# Reading substitutions in a minibinder against CspA

The target is cold shock-like protein CspA: MASGIVKWFNDAKGFGFIKPDDGEEELFAHFSAIQMSGFKTLKEGQRVVFEIVQGPKGKQATNIQDANQ

The starting design is a 77-residue minibinder: DEEDDELVEIFNKFANTSNFKKYSDVEAIEYIIDILLTIGESEESSYRIAKRVKKENGLDVSDDEVLDLVKKIFKNQ

This is the structural model for those sequences.
């Protein structure tokens, strides 16, 4: 379980990037990886917790949740 | 296109991270095309965006190689 800050998220396209607290790499975050009821979106500056997985071409954030829930 | 400009800017910022240091230029373009497919961009739009990103970041991938990668990835859909 890692934590970080949403760097940027585009609601219309359903993706963005997360800056992990301990990592150097920004992580791709797709709305399908967001673990929330209702609208699956993130906001710039939102603190989140997530899992880092090795995707086919790089690291991605999965099981993304708001850190305050 | 303003939408294309936004996506290209995002991928240009992403290319400045350490993610692309670990992969060849071709692999970086494949990653970008995979993302474009995942977010619902069309094959035509993905080709247009990927060409701009490779050009603006100086990636050693020809326009023809970008086209082949887009066709491959969207065909495997």
């Amino acid at each position: 379980m890692a934590s970080g800050i949403v760097k940027w998220f585009n609601d219309a396209k359903g993706f963005g990037f997360i800056k992990p607290d301990d990592g150097e790499e920004e992580l791709f975050a797709h709305f399908s990886a967001i673990q929330m009821s209702g609208f699956k979106t993130l906001k710039e500056g939102q603190r989140v917790v997530f899992e880092i997985v090795q995707g086919p071409k790089g690291k991605q954030a999965t099981n993304i949740q708001d850190a305050n829930q | 296109d303003e939408e294309d400009d936004e996506l290209v800017e995002i991928f240009n910022k992403f290319a400045n991270t350490s993610n692309f240091k670990k992969y060849s230029d071709v692999e970086a373009i494949e990653y970008i095309i995979d993302i474009l497919l995942t977010i619902g961009e069309s094959e035509e739009s993905s080709y247009r965006i990927a060409k701009r990103v490779k050009k603006e970041n100086g990636l050693d991938v020809s326009d023809d190689e970008v086209l082949d990668l887009v066709k491959k990835i969207f065909k495997n859909q």

The site spans target strands carrying the aromatic residues W8, F15, F17, F28 and H30, along with polar N10 and Q60. Surrounding loops add K13, P56, K57 and the acidic stretch E24 to E26. All structures and outcomes here come from computational prediction and assessment of the interface, rather than from measurement.

## I10D

What happens when aspartate replaces I10 in the binder's first helix?

The design ranks better and becomes the best so far. The starting design has no reliable placement on CspA, whereas D10 now rests against target W8 and F15 and hydrogen bonds to target N10. A directional bond at the edge of the aromatic surface plausibly helps orient the binder.

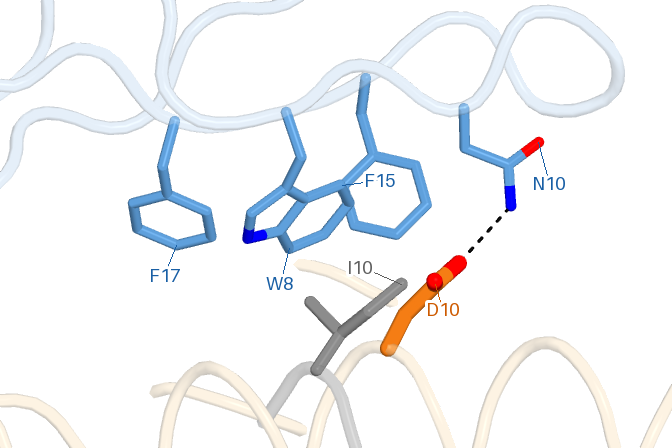
Binder I10D with target W8, N10, F15 and F17, showing the old side chain in gray, the new one in orange and target residues in blue. The close-ups each come from a single predicted structure, whose polar contacts are dashed; the description keeps to bonds found in a majority of the models.

## F11A and E41D

How does the binder fare with shorter side chains at 11 and 41?

The modelled interaction gets weaker, so both are dropped. A11 loses the phenylalanine's contact with target F15, and loop residue D41 loses the glutamate's salt bridge to target K13. Binder K22's bridge to target E25 also goes. Either substitution could be responsible.

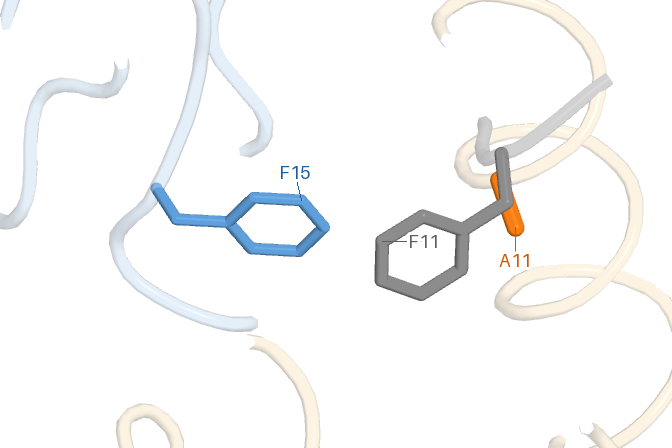
Binder F11A beside target F15.

## D34Y

What does tyrosine do at position 34, in the binder's third helix?

The ranking holds about level, and D34 stays. Aspartate touches target K57, while tyrosine also reaches target P56 and hydrogen bonds to Q60. The contacts do not explain why these additions bring no predicted gain.

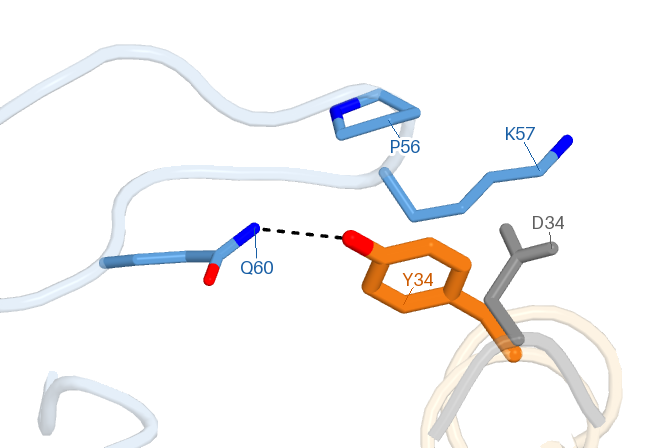
Binder D34Y with target P56, K57 and Q60.

## E2P and Y23R

What follows from proline near the binder's N terminus and arginine in a loop?

There is a predicted gain, and both carry forward. Position 2 has no lasting contact before or after. R23 grazes target K57, where Y23 had no steady partner. So slight a contact leaves the gain unexplained.

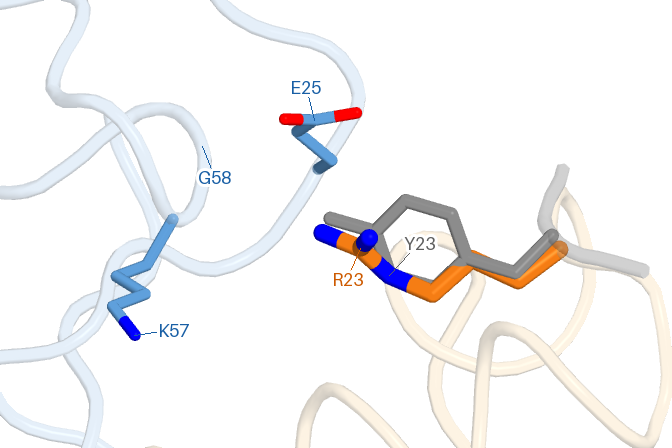
Binder Y23R with target E25, K57 and G58.

## I35V

What is the effect of removing one carbon from binder I35, in the third helix?

This design ranks worse, so I35 remains. Isoleucine spans target F15, F17 and F28, but valine misses F17. Binder K22 also loses its packing against target E25. The extra carbon probably helps fill the space among the three rings.

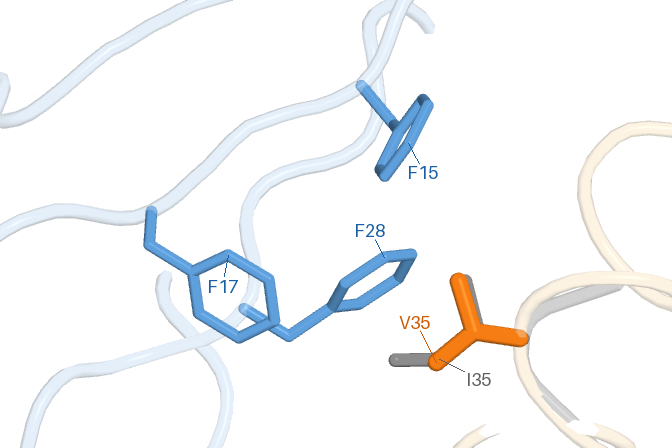
Binder I35V with target F15, F17 and F28.

## D10I

What if binder position 10 returns to isoleucine?

The predicted loss is large, and D10 stays. Isoleucine touches target W8, N10 and F15, but its side chain cannot make aspartate's hydrogen bond to N10. Binder E3, K13 and K22 also lose contacts with target K13, W8 and E25, respectively. Nonpolar packing here appears to be a poor replacement for the polar bond.

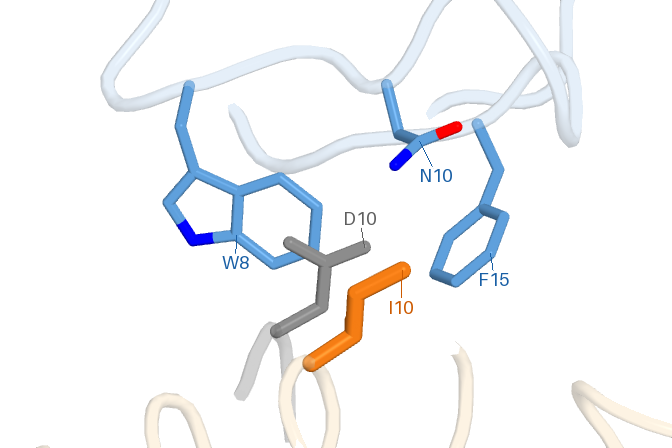
Binder D10I with target W8, N10 and F15.

## F14L, S18K and D34Y

How does a substitution in each of the binder's first three helices play out?

By the model, this design is more likely to bind, and all three are kept. L14 preserves the contact with target F17, while K18 loses serine's backbone hydrogen bond to target E26. Y34 trades aspartate's salt bridge with target K57 for packing across both P56 and K57.

Binder R23 now hydrogen bonds to target K57's backbone, binder E30 pairs with its charge, and binder D10 touches target F15. Binder N19 and K22 lose links to target E26 and E25. The shift toward the K57 loop may help, but no single substitution can take the credit.

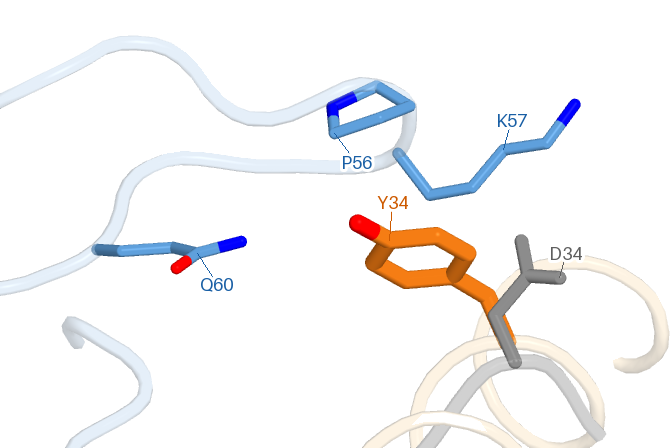
Binder D34Y beside target P56, K57 and Q60.

## D10F, Y34N and I35Y

What comes of rings at binder positions 10 and 35, with asparagine at 34?

The design ranks far worse and is set aside. It has no dependable pose, so there are no new contacts to read. The replaced residues engaged target N10, the P56–K57 loop and the phenylalanine cluster, and disturbing any of these could contribute.

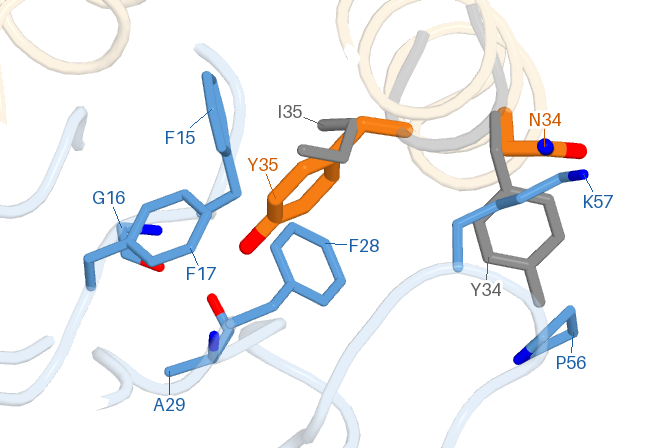
Binder I35Y and Y34N, laid onto the earlier design's pose, with target F15, G16, F17, F28, A29, P56 and K57.

## I39M

How does methionine compare with isoleucine at 39, in the binder's third helix?

It brings a large predicted loss, so I39 is retained. Isoleucine sits against target F15, whereas with methionine the binder cannot be placed reliably. Both are hydrophobic, which suggests that the longer, more flexible chain has an unsuitable shape.

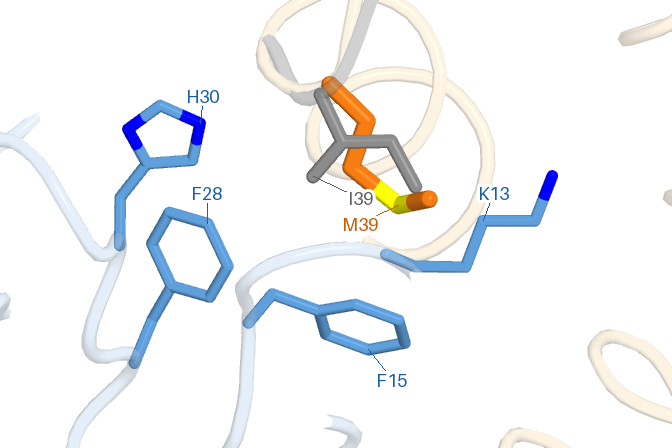
Binder I39M with target K13, F15, F28 and H30.

## D10Y, I35V and E41D

What happens when tyrosine at binder position 10 accompanies shorter residues at 35 and 41?

The model finds binding far less likely, and none is kept. The original residues engaged target N10, the phenylalanine cluster and K13, but the variant has no trustworthy pose. I35V is unfavorable alone, and the shares of the other two are unknown.

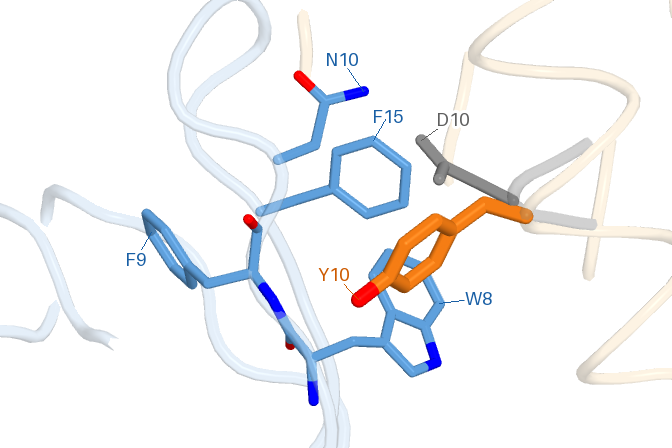
Binder D10Y, laid onto the earlier design's pose, with target W8, F9, N10 and F15.

## E9R, T38V and L59Y

How does the binder respond to arginine at 9, valine at 38 and tyrosine at 59?

The modelled interaction gets stronger, making this the best design so far. In the third helix, T38 touched target F28, and V38 touches H30 as well. Binder I39 gains contact with target K13, while binder D10 leaves target F15. Exchanging a hydroxyl for a methyl plausibly suits this aromatic patch. Positions 9 and 59 have no steady contact in either form, though they may contribute indirectly.

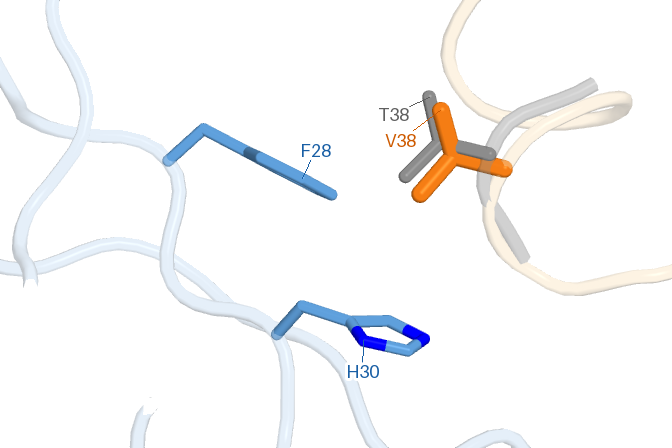
Binder T38V with target F28 and H30.

## D10L, L14K and Y34I

What results from leucine, lysine and isoleucine at binder positions 10, 14 and 34?

A large predicted loss rules the set out. L10 touches target W8, N10 and F15 without the hydrogen bond. K14 keeps target F17 and adds a salt bridge to E26, while I34 keeps target P56 and K57 but loses tyrosine's bond to Q60. Other contacts shift too, with binder V38 leaving target H30. The result resembles D10I, although the causes cannot be separated.

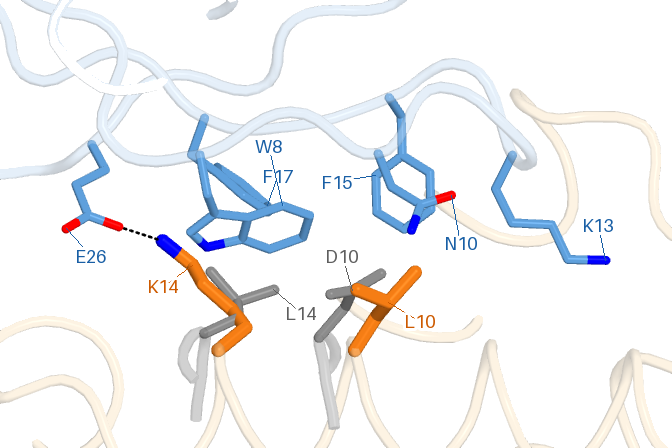
Binder D10L and L14K with target W8, N10, K13, F15, F17 and E26.

## L7D, D10M and L14W

What if the binder's first helix carries aspartate at 7, methionine at 10 and tryptophan at 14?

It ranks far worse, leaving the best design so far unchanged. D7 gains a salt bridge with target K13 but gives up leucine's contact with F15. M10 lies against target W8, N10 and F15 with no hydrogen bond, and W14 still meets target F17. The lost bond and lost leucine packing are both plausible causes.

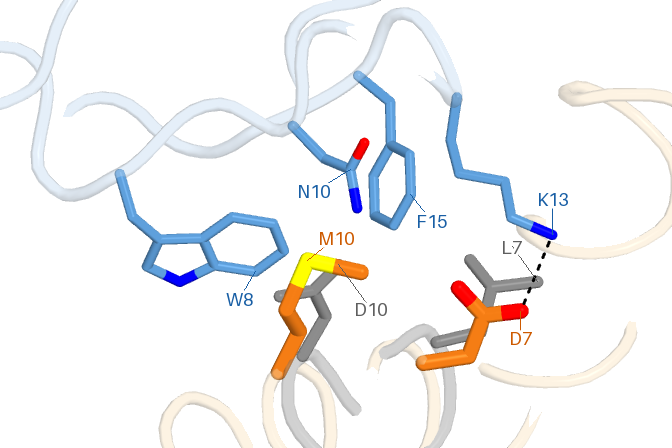
Binder D10M and L7D with target W8, N10, K13 and F15.

## D10I, K18S and N19S

How does isoleucine at 10 fare alongside two serines in the binder's second helix?

The modelled interaction is much weaker, and all three are discarded. I10 touches target W8 and F15 but lacks the bond to N10. S18 brushes target E24, and S19 maintains contact with target E25. Among other shifts, binder F11 leaves target F15. Given its effect alone, D10I is the likeliest cause.

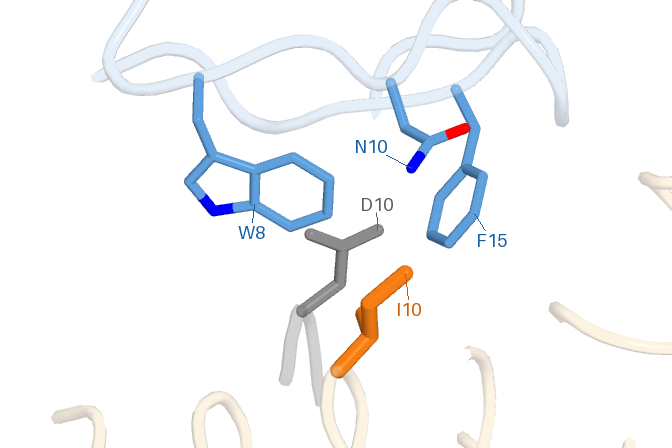
Binder D10I beside target W8, N10 and F15.

## D10P, Y31F and I39V

What do proline at 10, phenylalanine at 31 and valine at 39 do to the binder?

They make it far less likely to bind, by the model, and are dropped. P10 touches target W8 and F15, loses the bond to N10 and may distort its helix. In the third helix, F31 keeps tyrosine's contacts with target F17 and K57, while V39 keeps target F15 but loses K13. Positions 10 and 39 look the more likely culprits.

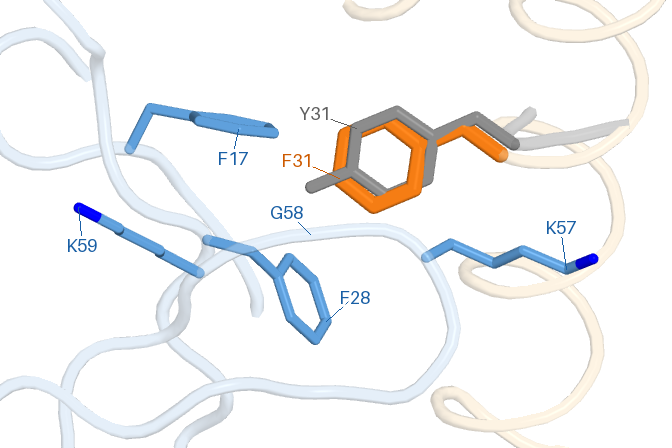
Binder Y31F with target F17, F28, K57, G58 and K59.

## K13R, D60K and K72E

What is the effect of arginine at binder position 13 plus two charge reversals?

The predicted interaction is essentially unchanged, and none carries forward. Binder R13 lies against target W8 as lysine did. Position 60, in a loop, and position 72, in the fifth helix, make no steady contact with either charge.

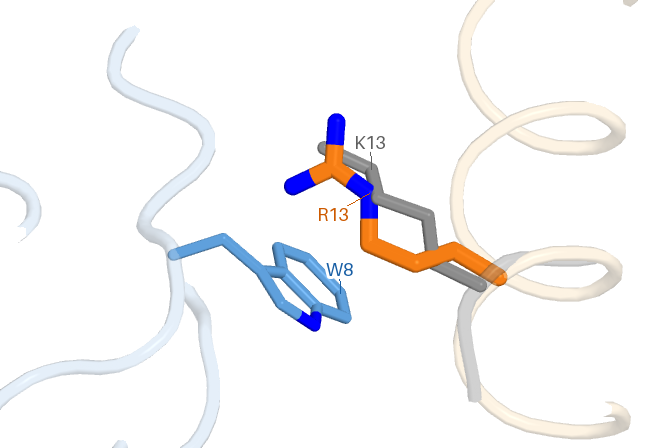
Binder K13R with target W8.

## K13R and E41V

What happens when the same arginine comes with valine at binder position 41?

The design ranks worse and is not kept. Binder R13 again preserves contact with target W8, but V41 only grazes target K13, where glutamate formed a salt bridge. Since the previous design tolerates K13R, the missing bridge is the likelier explanation.

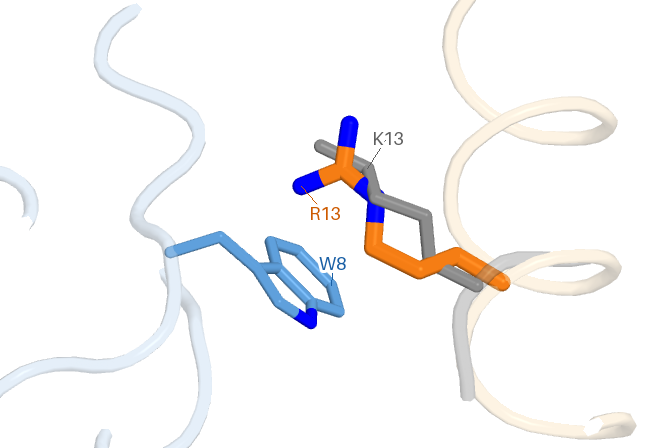
Binder K13R beside target W8.

## E6D, T17R and I35M

How do aspartate at 6, arginine at 17 and methionine at 35 affect the binder?

The predicted loss is large, so the best design so far stands. D6 loses glutamate's faint contacts with target N10 and A12. Loop residue R17 keeps threonine's contact with target E26 and adds a salt bridge, but brings its positive charge near target K7. M35 retains target F28 while losing F15 and F17. Repulsion and poorer packing may both contribute.

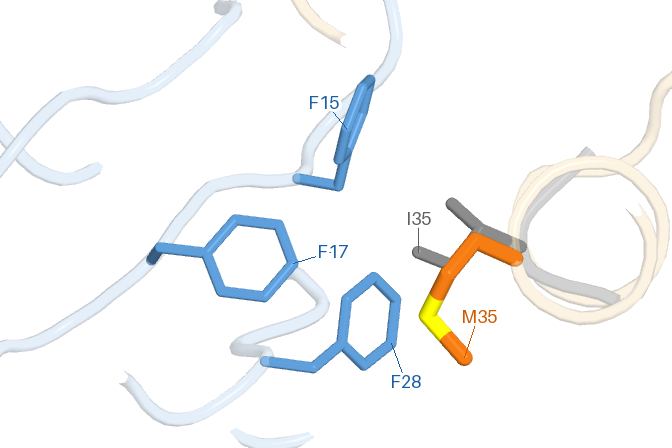
Binder I35M with target F15, F17 and F28.

## The resulting design and what CspA wants

The overall best design carries E2P, E9R, I10D, F14L, S18K, Y23R, D34Y, T38V and L59Y. It ranks far better than the start, and its interface is predicted with confidence.

Its sequence is: DPEDDELVRDFNKLANTKNFKKRSDVEAIEYIIYILLVIGESEESSYRIAKRVKKENGYDVSDDEVLDLVKKIFKNQ

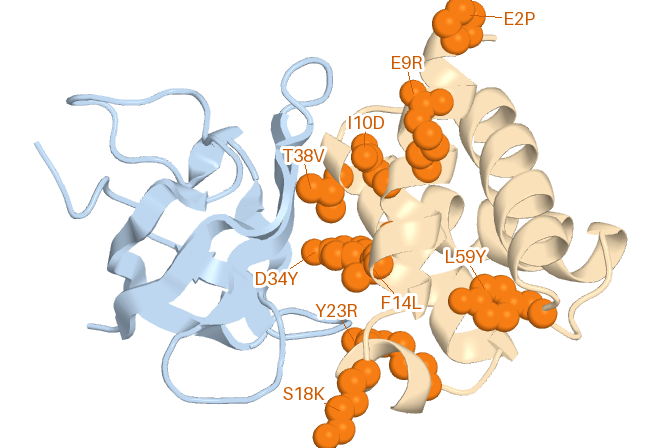
The whole final complex, with the target in pale blue, the binder in pale orange and side chains that differ from the start as orange spheres.

Most clearly, the predictions favor aspartate at binder position 10, hydrogen bonded to target N10 beside W8. Every design that replaces it ranks far worse, though only isoleucine is tested alone.

They also favor a closely fitted hydrophobic cover for the target's rings. Binder L7, F11 and I39 meet target F15, binder L14 and Y31 meet target F17, and binder V38 meets target F28 and H30. Binder I35 spans all three phenylalanines.

At the rim, the favored design pairs binder E3 and E41 with target K13, and binder E30 with target K57. Binder R23 bonds to that lysine's backbone, while binder Y34 lies along the same loop and bonds to target Q60.

The predictions argue against nonpolar or aromatic residues at binder position 10, valine at 35 and methionine at 39. Combined substitutions also cast doubt on longer residues at 35, on trimming F11 and on replacing E41. In these models, new salt bridges do not make up for losing the bond to target N10 or the central packing.